# Designing an antibody Fv against a SnoaL-like protein

The target is a SnoaL-like domain-containing protein from Alphaproteobacteria.

Target sequence: MTDQTITDAEKAFAPIRAYIDALNSGDVDGVRAAYHFPHVLFNRGRVVHYPTADSFSLGDFLNRVGPDGWVRSSIDSHRVVLSGPQKVHFDVRFTRWRADGSAIGVHHSLYIVTEIDGRWGLQSRSSYG

Starting heavy (HC) and light (LC) chains, each numbered sequentially: VH: DVQLQESGPGLVKPSQSLSLTCTVTGYSIPGVAVYNWIRQFPGNKLEWMGYIVGKNRAFYNPSLKSRISITRDTSKNQFFLQLNSVTTEDTATYYCAIFYEHSSYWGQGTLVTVSA VL: DIVLTQSPTIMSVSPGEKVTLTCSASSSVNTKTFYWYQQKPGSSPKVWIYSTSKLASGVPARFSGSGSGTSYSLTISSMEAEDAASYFCLQNHGYVFTFGGGTKLELK

This is the structural model for those sequences.
Amino acid sequence: MTDQTITDAEKAFAPIRAYIDALNSGDVDGVRAAYHFPHVLFNRGRVVHYPTADSFSLGDFLNRVGPDGWVRSSIDSHRVVLSGPQKVHFDVRFTRWRADGSAIGVHHSLYIVTEIDGRWGLQSRSSYG
Amino acid sequence: DVQLQESGPGLVKPSQSLSLTCTVTGYSIPGVAVYNWIRQFPGNKLEWMGYIVGKNRAFYNPSLKSRISITRDTSKNQFFLQLNSVTTEDTATYYCAIFYEHSSYWGQGTLVTVSA
Amino acid sequence: DIVLTQSPTIMSVSPGEKVTLTCSASSSVNTKTFYWYQQKPGSSPKVWIYSTSKLASGVPARFSGSGSGTSYSLTISSMEAEDAASYFCLQNHGYVFTFGGGTKLELK
């Protein structure tokens, strides 16, 4: 196991933290900056393709979680599932929260990050809600 | 042992802005907490004014949203209320409060009187 | 916006009597984020009941909460002197919190 493999996994997770921080702030440009495009979401039997940054908005997410009272998410833990040169698959456990500080629930997602032109970015998400 | 303390002027003239600071001590609250301002009028009625969550996501009572601003300085563990264009009807005891996991942590409250 | 109505504004009760405080909502509210607060003079409000029916830490077992939809209640099975306080309902719908007007519970 080399220092380079550990460093790559640490660098590869940074876009996921940036994505969650931007999502929590309602910052669509921050989310776009954390992603690579084309970006793909697989969620509840839907495949959603975002070919460019302009094709992405927060509307679908906010419509989906708004009835539950979502105000922010927190990352609980993450685990490398598969890694190789310029690509890492993360199992990410996170919690969604309401305004009263109560938990909506715990969620797991598979996040695929890739290094393109020296930048790690979140390329694809497989989510359960 | 989380403690909250409101600070700011106790007397404000009509049409001016009311500015309050909440200082939080006792570091046991995770970053998922919700940071509120709540006021209590003479006659005991409570009104939720707004909260901030995370870095800068603020949400306001619709009745106040044209005049209110809530901000946070995480480096100083403080959050702030600004209420513009006050009238005598804004005279109240102002509380800061943190909501977390069905619990709430409140300051002692500070009376702000709006008077000519 | 959802309006929470509590009546009466003041209720006087003898020691040992059963107390029922009510809170009516203008439209259906989320039972998971419905609260009762207790406030004594000179003190800030405290969460007393959360998620409609769950007692906060340290709340005596004589207290209970119930409700759904637009109708909620707090019950004290036997009034004690220390229960004299103001009681407020609170709800969260979407991003907004609303307090009820409160009921002052007095010992007769």

Every structure and outcome here is a model's prediction, untested by experiment.

## Target V71 and the region around D100

Introduced into the starting design, HC V53F/LC N92L produces a predicted gain in binding. In CDR-L3, the polar N92 only grazes target A99 and D100, whereas leucine packs against both and against R98. In CDR-H2, F53 keeps the valine's contact with target V71 but loses R72. LC Y95 also gains a hydrogen bond to the backbone of target W70. Better nonpolar packing may explain the gain, though neither edit can be credited alone. This mutant becomes the running best.

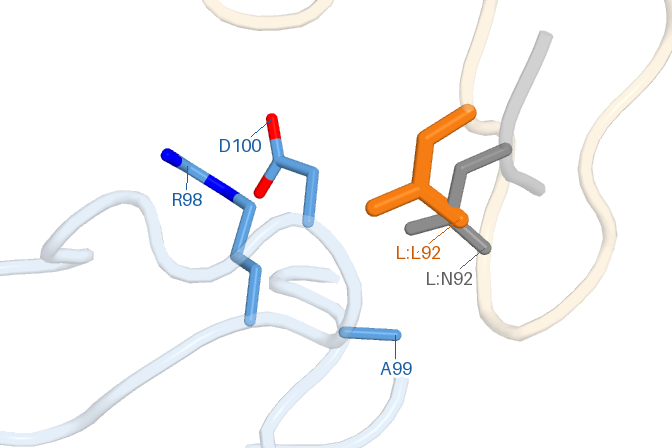
LC N92L beside target R98, A99 and D100, with the old side chain gray, the new one orange and the target blue. Only one of the repeated predictions is pictured each time, with dashes for its possible hydrogen bonds; only those that persist from model to model count as bonds in the text.

According to the prediction, the LC L92K mutant binds far worse than the running best. It has no reliable pose, so its contacts are unknown. Lysine plausibly suffers from bringing a positive charge to where leucine packs against target R98. L92 stays.

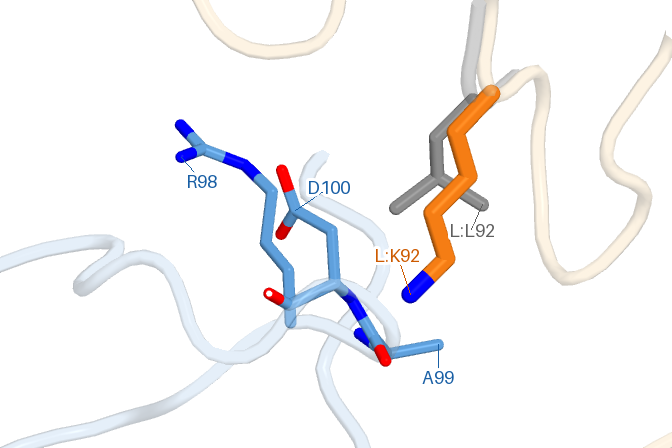
LC L92K, overlaid on the earlier pose, with target R98, A99 and D100.

Following LC Y95I, the modelled complex is about equally stable. Tyrosine lies against target G69, W70 and V71 and hydrogen-bonds to the W70 backbone, while isoleucine makes no lasting contact. The contacts do not explain why this costs so little. The running best keeps Y95.

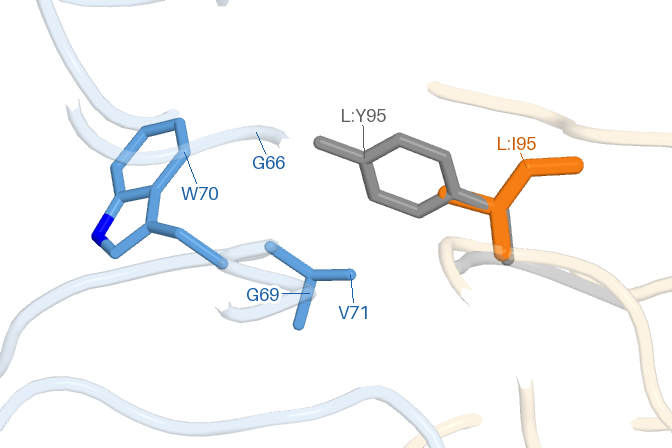
LC Y95I with target G66, G69, W70 and V71.

Under LC T33E, predicted affinity falls sharply. The small CDR-L1 threonine packs against target R98 and D100, and with glutamate the model finds no dependable pose. An acid might seem a good partner for R98, but this one is longer than threonine and could also repel D100. The edit is dropped.

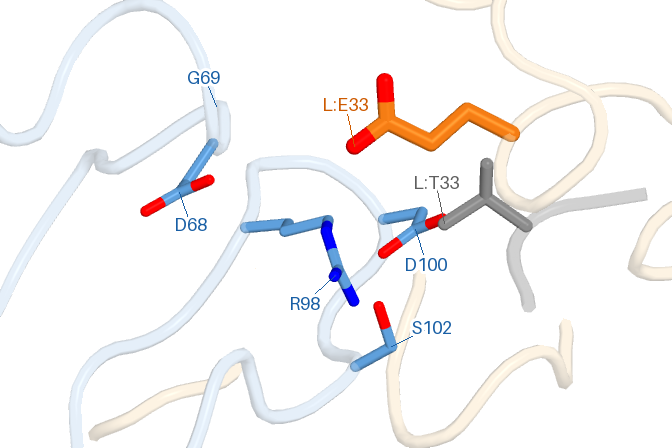
LC T33E with target R98, D100 and S102 among its neighbors.

## Target R72, D100 and the G66–V71 stretch

With HC V32F, the binder is expected to engage the target more readily. The CDR-H1 valine touches only target R72, while phenylalanine reaches V71 too. The broad ring probably covers more of this strand, since it can pack against both a valine and the nonpolar stem of an arginine. F32 joins the running best.

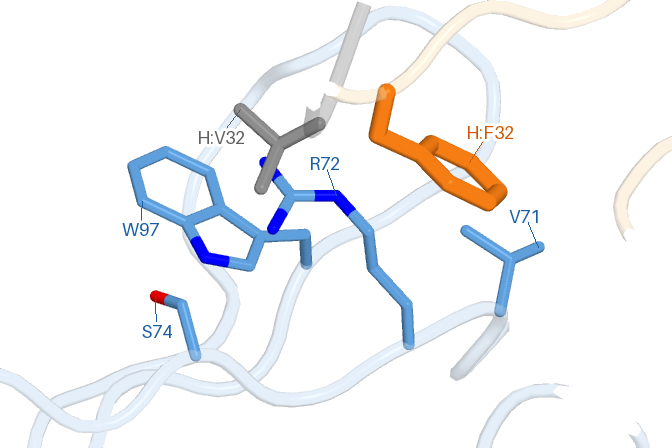
HC V32F with target V71, R72, S74 and W97.

Think of HC H102R/LC K32N as a predicted upgrade to binding. In CDR-H3, histidine makes a backbone hydrogen bond with target D100 and packs against S102. Arginine instead forms a salt bridge with D100 and lies along G101 and S102. LC position 32 barely reaches the target either way, although asparagine removes a positive charge near target R98. Both changes make electrostatic sense, and both are carried forward.

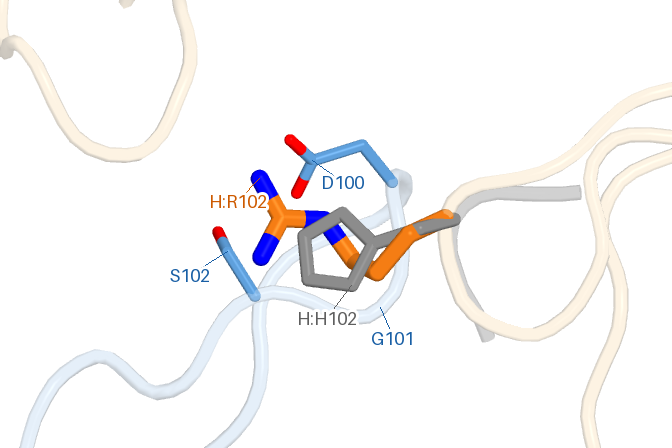
HC H102R with target D100, G101 and S102.

Added to the running best, LC G94S/Y95R produces a predicted loss in binding. Serine improves on glycine's faint contact, hydrogen-bonding to the target G66 backbone and packing against P67. Arginine retains target G66 and G69 but gives up the tyrosine's contacts with W70 and V71. Since isoleucine sheds those harmlessly, the new charge or the loss of a flexible glycine may matter more. Neither edit is kept.

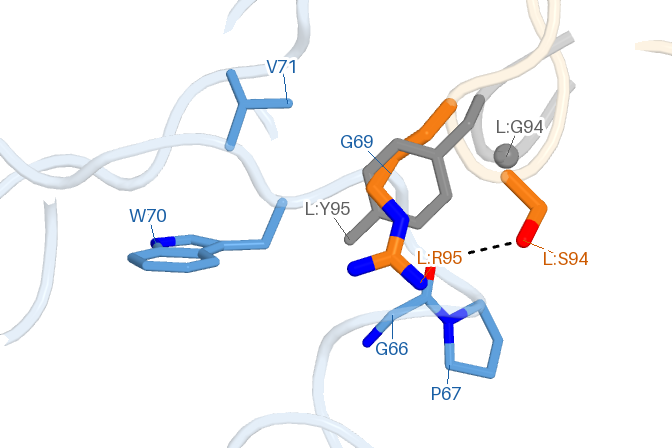
LC G94S/Y95R with target G66, P67, G69, W70 and V71.

The prediction has the HC F53D mutant binding far worse than the running best. Phenylalanine rests on target V71, but aspartate holds no steady contact, and HC V34 loses target A99. New contacts at target S25 and A103 evidently do not compensate. A short, charged side chain is probably a poor cover for the hydrophobic V71, so F53 remains.

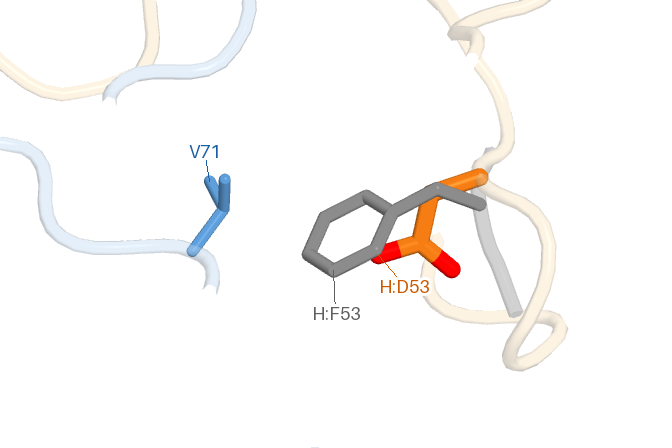
HC F53D with target V71.

## CDR-H3 and CDR-L3

After HC R102Y/LC G94M, the computed complex is much less stable. Tyrosine has a backbone hydrogen bond with target D100 and still touches S102, but the salt bridge and G101 contact disappear. Methionine adds packing against target P67. The missing charge pair is a likely cause, though this mutant alone cannot separate the edits. Both are discarded.

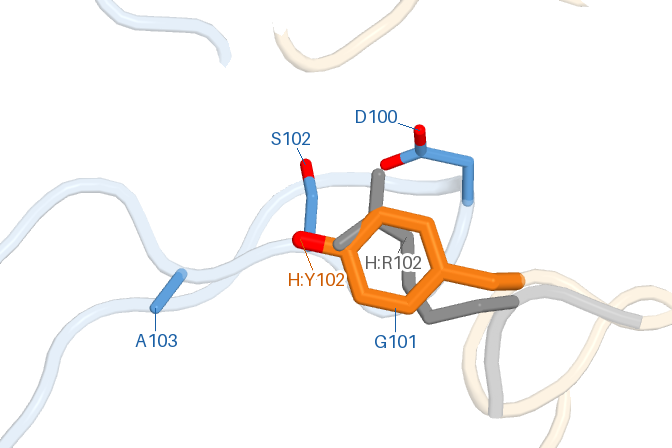
HC R102Y with target D100, G101, S102 and A103.

Under HC R102P/LC F97R, predicted affinity moves steeply downward, and no trustworthy pose emerges. Proline cannot form the arginine's salt bridge and constrains the CDR-H3 backbone. The other edit puts a charge in place of a ring that packs against target A99 and D100. Either could be responsible, and neither is kept.

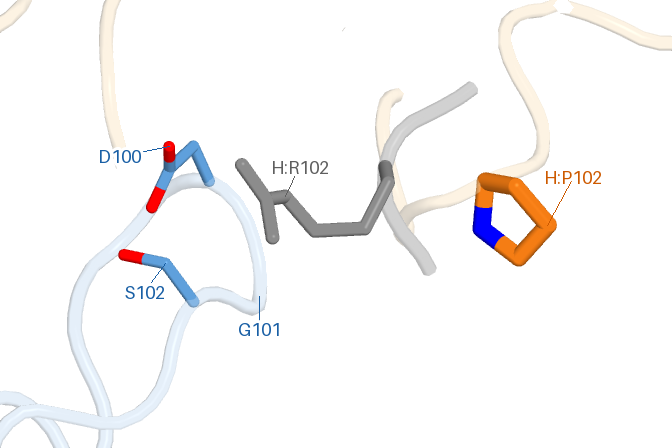
HC R102P, overlaid on the earlier pose, with target D100, G101 and S102.

Carrying HC R102N/LC G94Y, the binder is expected to engage the target far less readily. Asparagine offers only a backbone hydrogen bond to target D100. The new tyrosine packs against target G66, while neighboring LC Y95 loses G66, G69 and its hydrogen bond to W70. Bulk at LC 94 may displace that neighbor, compounding the lost salt bridge. The running best stands.

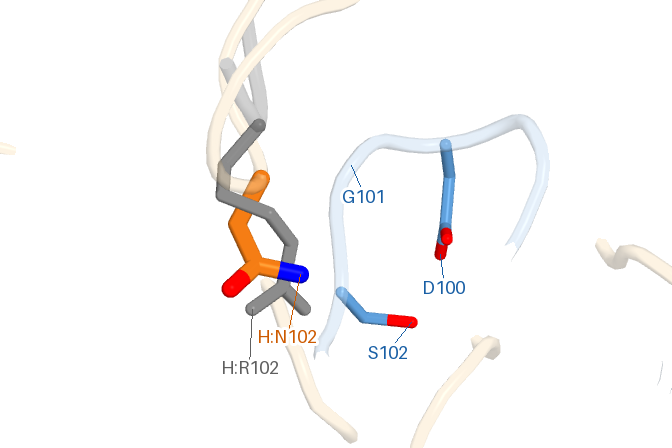
HC R102N with target D100, G101 and S102.

## The CDR1 loops and neighboring sites

Think of LC T33Y as a large downgrade to predicted binding. Threonine sits against target R98, and the tyrosine mutant cannot be placed with confidence. An uncharged ring thus fares as poorly as glutamate, which suggests limited room at this site. T33 stays.

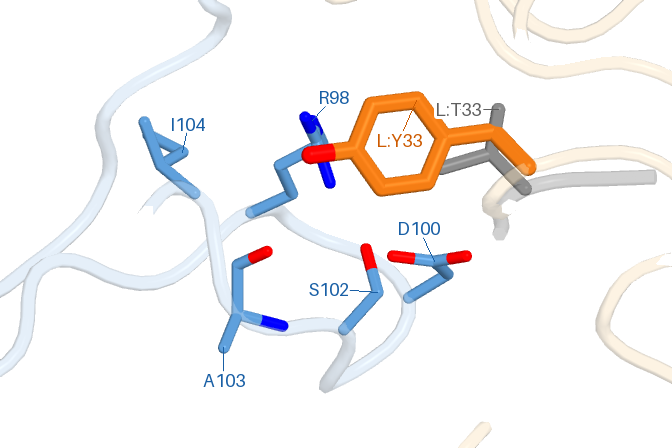
LC T33Y, overlaid on the earlier pose, with target R98, D100, S102, A103 and I104.

Introduced into the running best, HC F32W/LC T33D produces a large predicted loss in binding, with no reliable pose. Tryptophan may be too big for the phenylalanine's place on target V71 and R72. Aspartate is close to threonine in size but brings a negative charge near target D100. Their effects cannot be separated, and both are dropped.

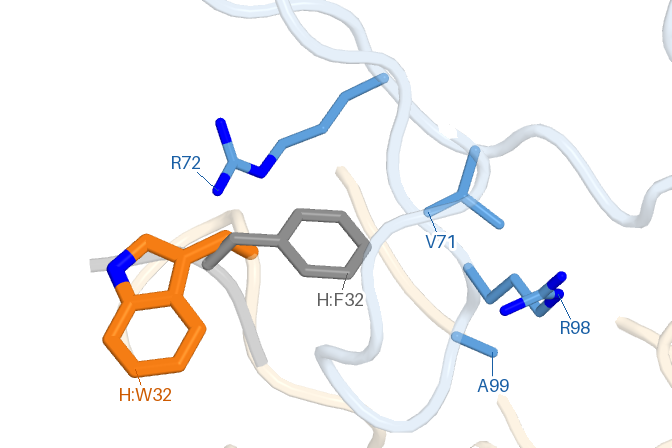
HC F32W, overlaid on the earlier pose, with target V71, R72, R98 and A99.

According to the prediction, the HC R102Y mutant binds worse than the running best. Tyrosine again trades the salt bridge to target D100 for a backbone hydrogen bond and loses G101. Made alone, this edit shows that arginine is preferred, probably for its charge. The loss is milder than with LC G94M included, implying that methionine carries its own cost. R102 stays.

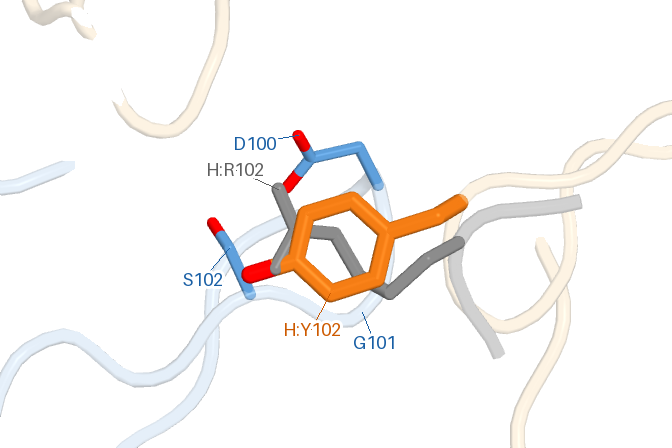
HC R102Y with target D100, G101 and S102.

Following HC Y51P/LC N32L, the modelled complex is less stable. Proline loses the CDR-H2 tyrosine's packing against target A99, and HC F32 slips off V71, although HC K55 gains contact with target S25. Leucine, like asparagine, only brushes the target. The contacts point toward the proline without proving it responsible. Neither edit is retained.

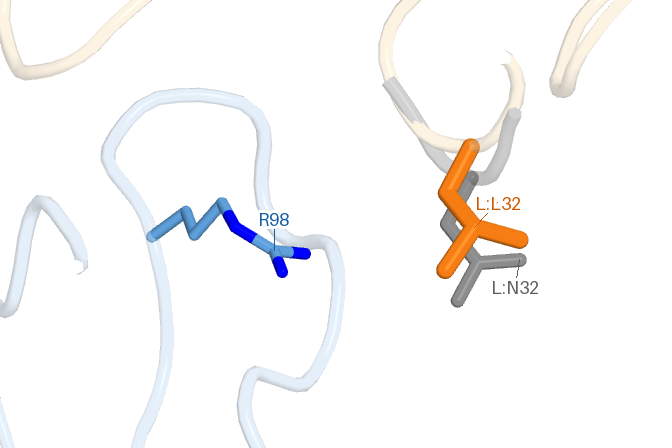
LC N32L with target R98.

Under LC N30F/Y95R, predicted affinity drops sharply. Asparagine skims target R98, while phenylalanine finds no steady partner. Arginine keeps target G66 and hydrogen-bonds to the L62 backbone, but leaves G69, W70 and V71. HC R102 also loses its packing on target G101 and S102, hinting at a wider shift. Both edits are discarded.

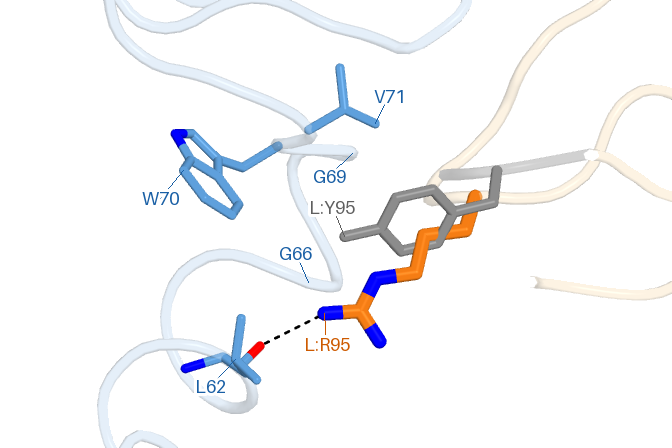
LC Y95R with target L62, G66, G69, W70 and V71.

## The whole interface

The overall best design combines HC V32F/V53F/H102R with LC K32N/N92L. It is predicted to bind far better than the start, with a confidently modelled interface.

Final sequences: VH: DVQLQESGPGLVKPSQSLSLTCTVTGYSIPGFAVYNWIRQFPGNKLEWMGYIFGKNRAFYNPSLKSRISITRDTSKNQFFLQLNSVTTEDTATYYCAIFYERSSYWGQGTLVTVSA VL: DIVLTQSPTIMSVSPGEKVTLTCSASSSVNTNTFYWYQQKPGSSPKVWIYSTSKLASGVPARFSGSGSGTSYSLTISSMEAEDAASYFCLQLHGYVFTFGGGTKLELK

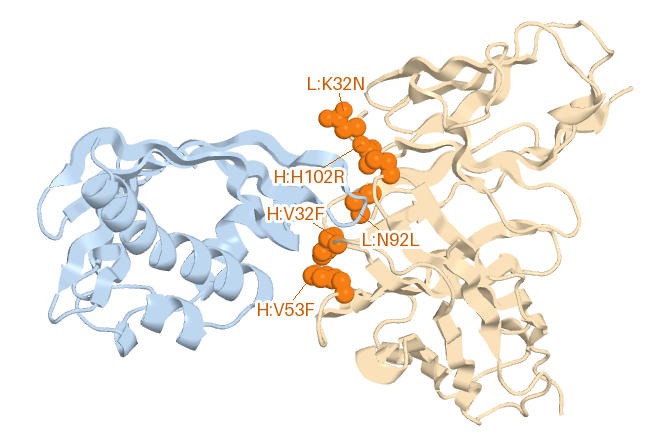
The final complex, with the target pale blue, the binder pale orange and the changed side chains as orange spheres.

The predictions favor nonpolar cover for the target's V71–R72 strand, supplied by phenylalanines at HC 32 and 53. Around target R98–D100, they favor leucine at LC 92, the small threonine at LC 33 and arginine at HC 102 to pair with D100. HC V34, HC Y51 and LC F97 pack against target A99, and LC Y35 hydrogen-bonds to D100, although none is tested alone. LC Y95 lies along target G66 and G69–V71, yet isoleucine does about as well there.

The predictions argue against aspartate at HC 53, lysine at LC 92, larger or acidic residues at LC 33, and giving up HC R102. With less certainty, because the evidence comes from paired edits, they also disfavor replacing LC G94, arginine at LC 95 or 97, tryptophan at HC 32 and proline at HC 51.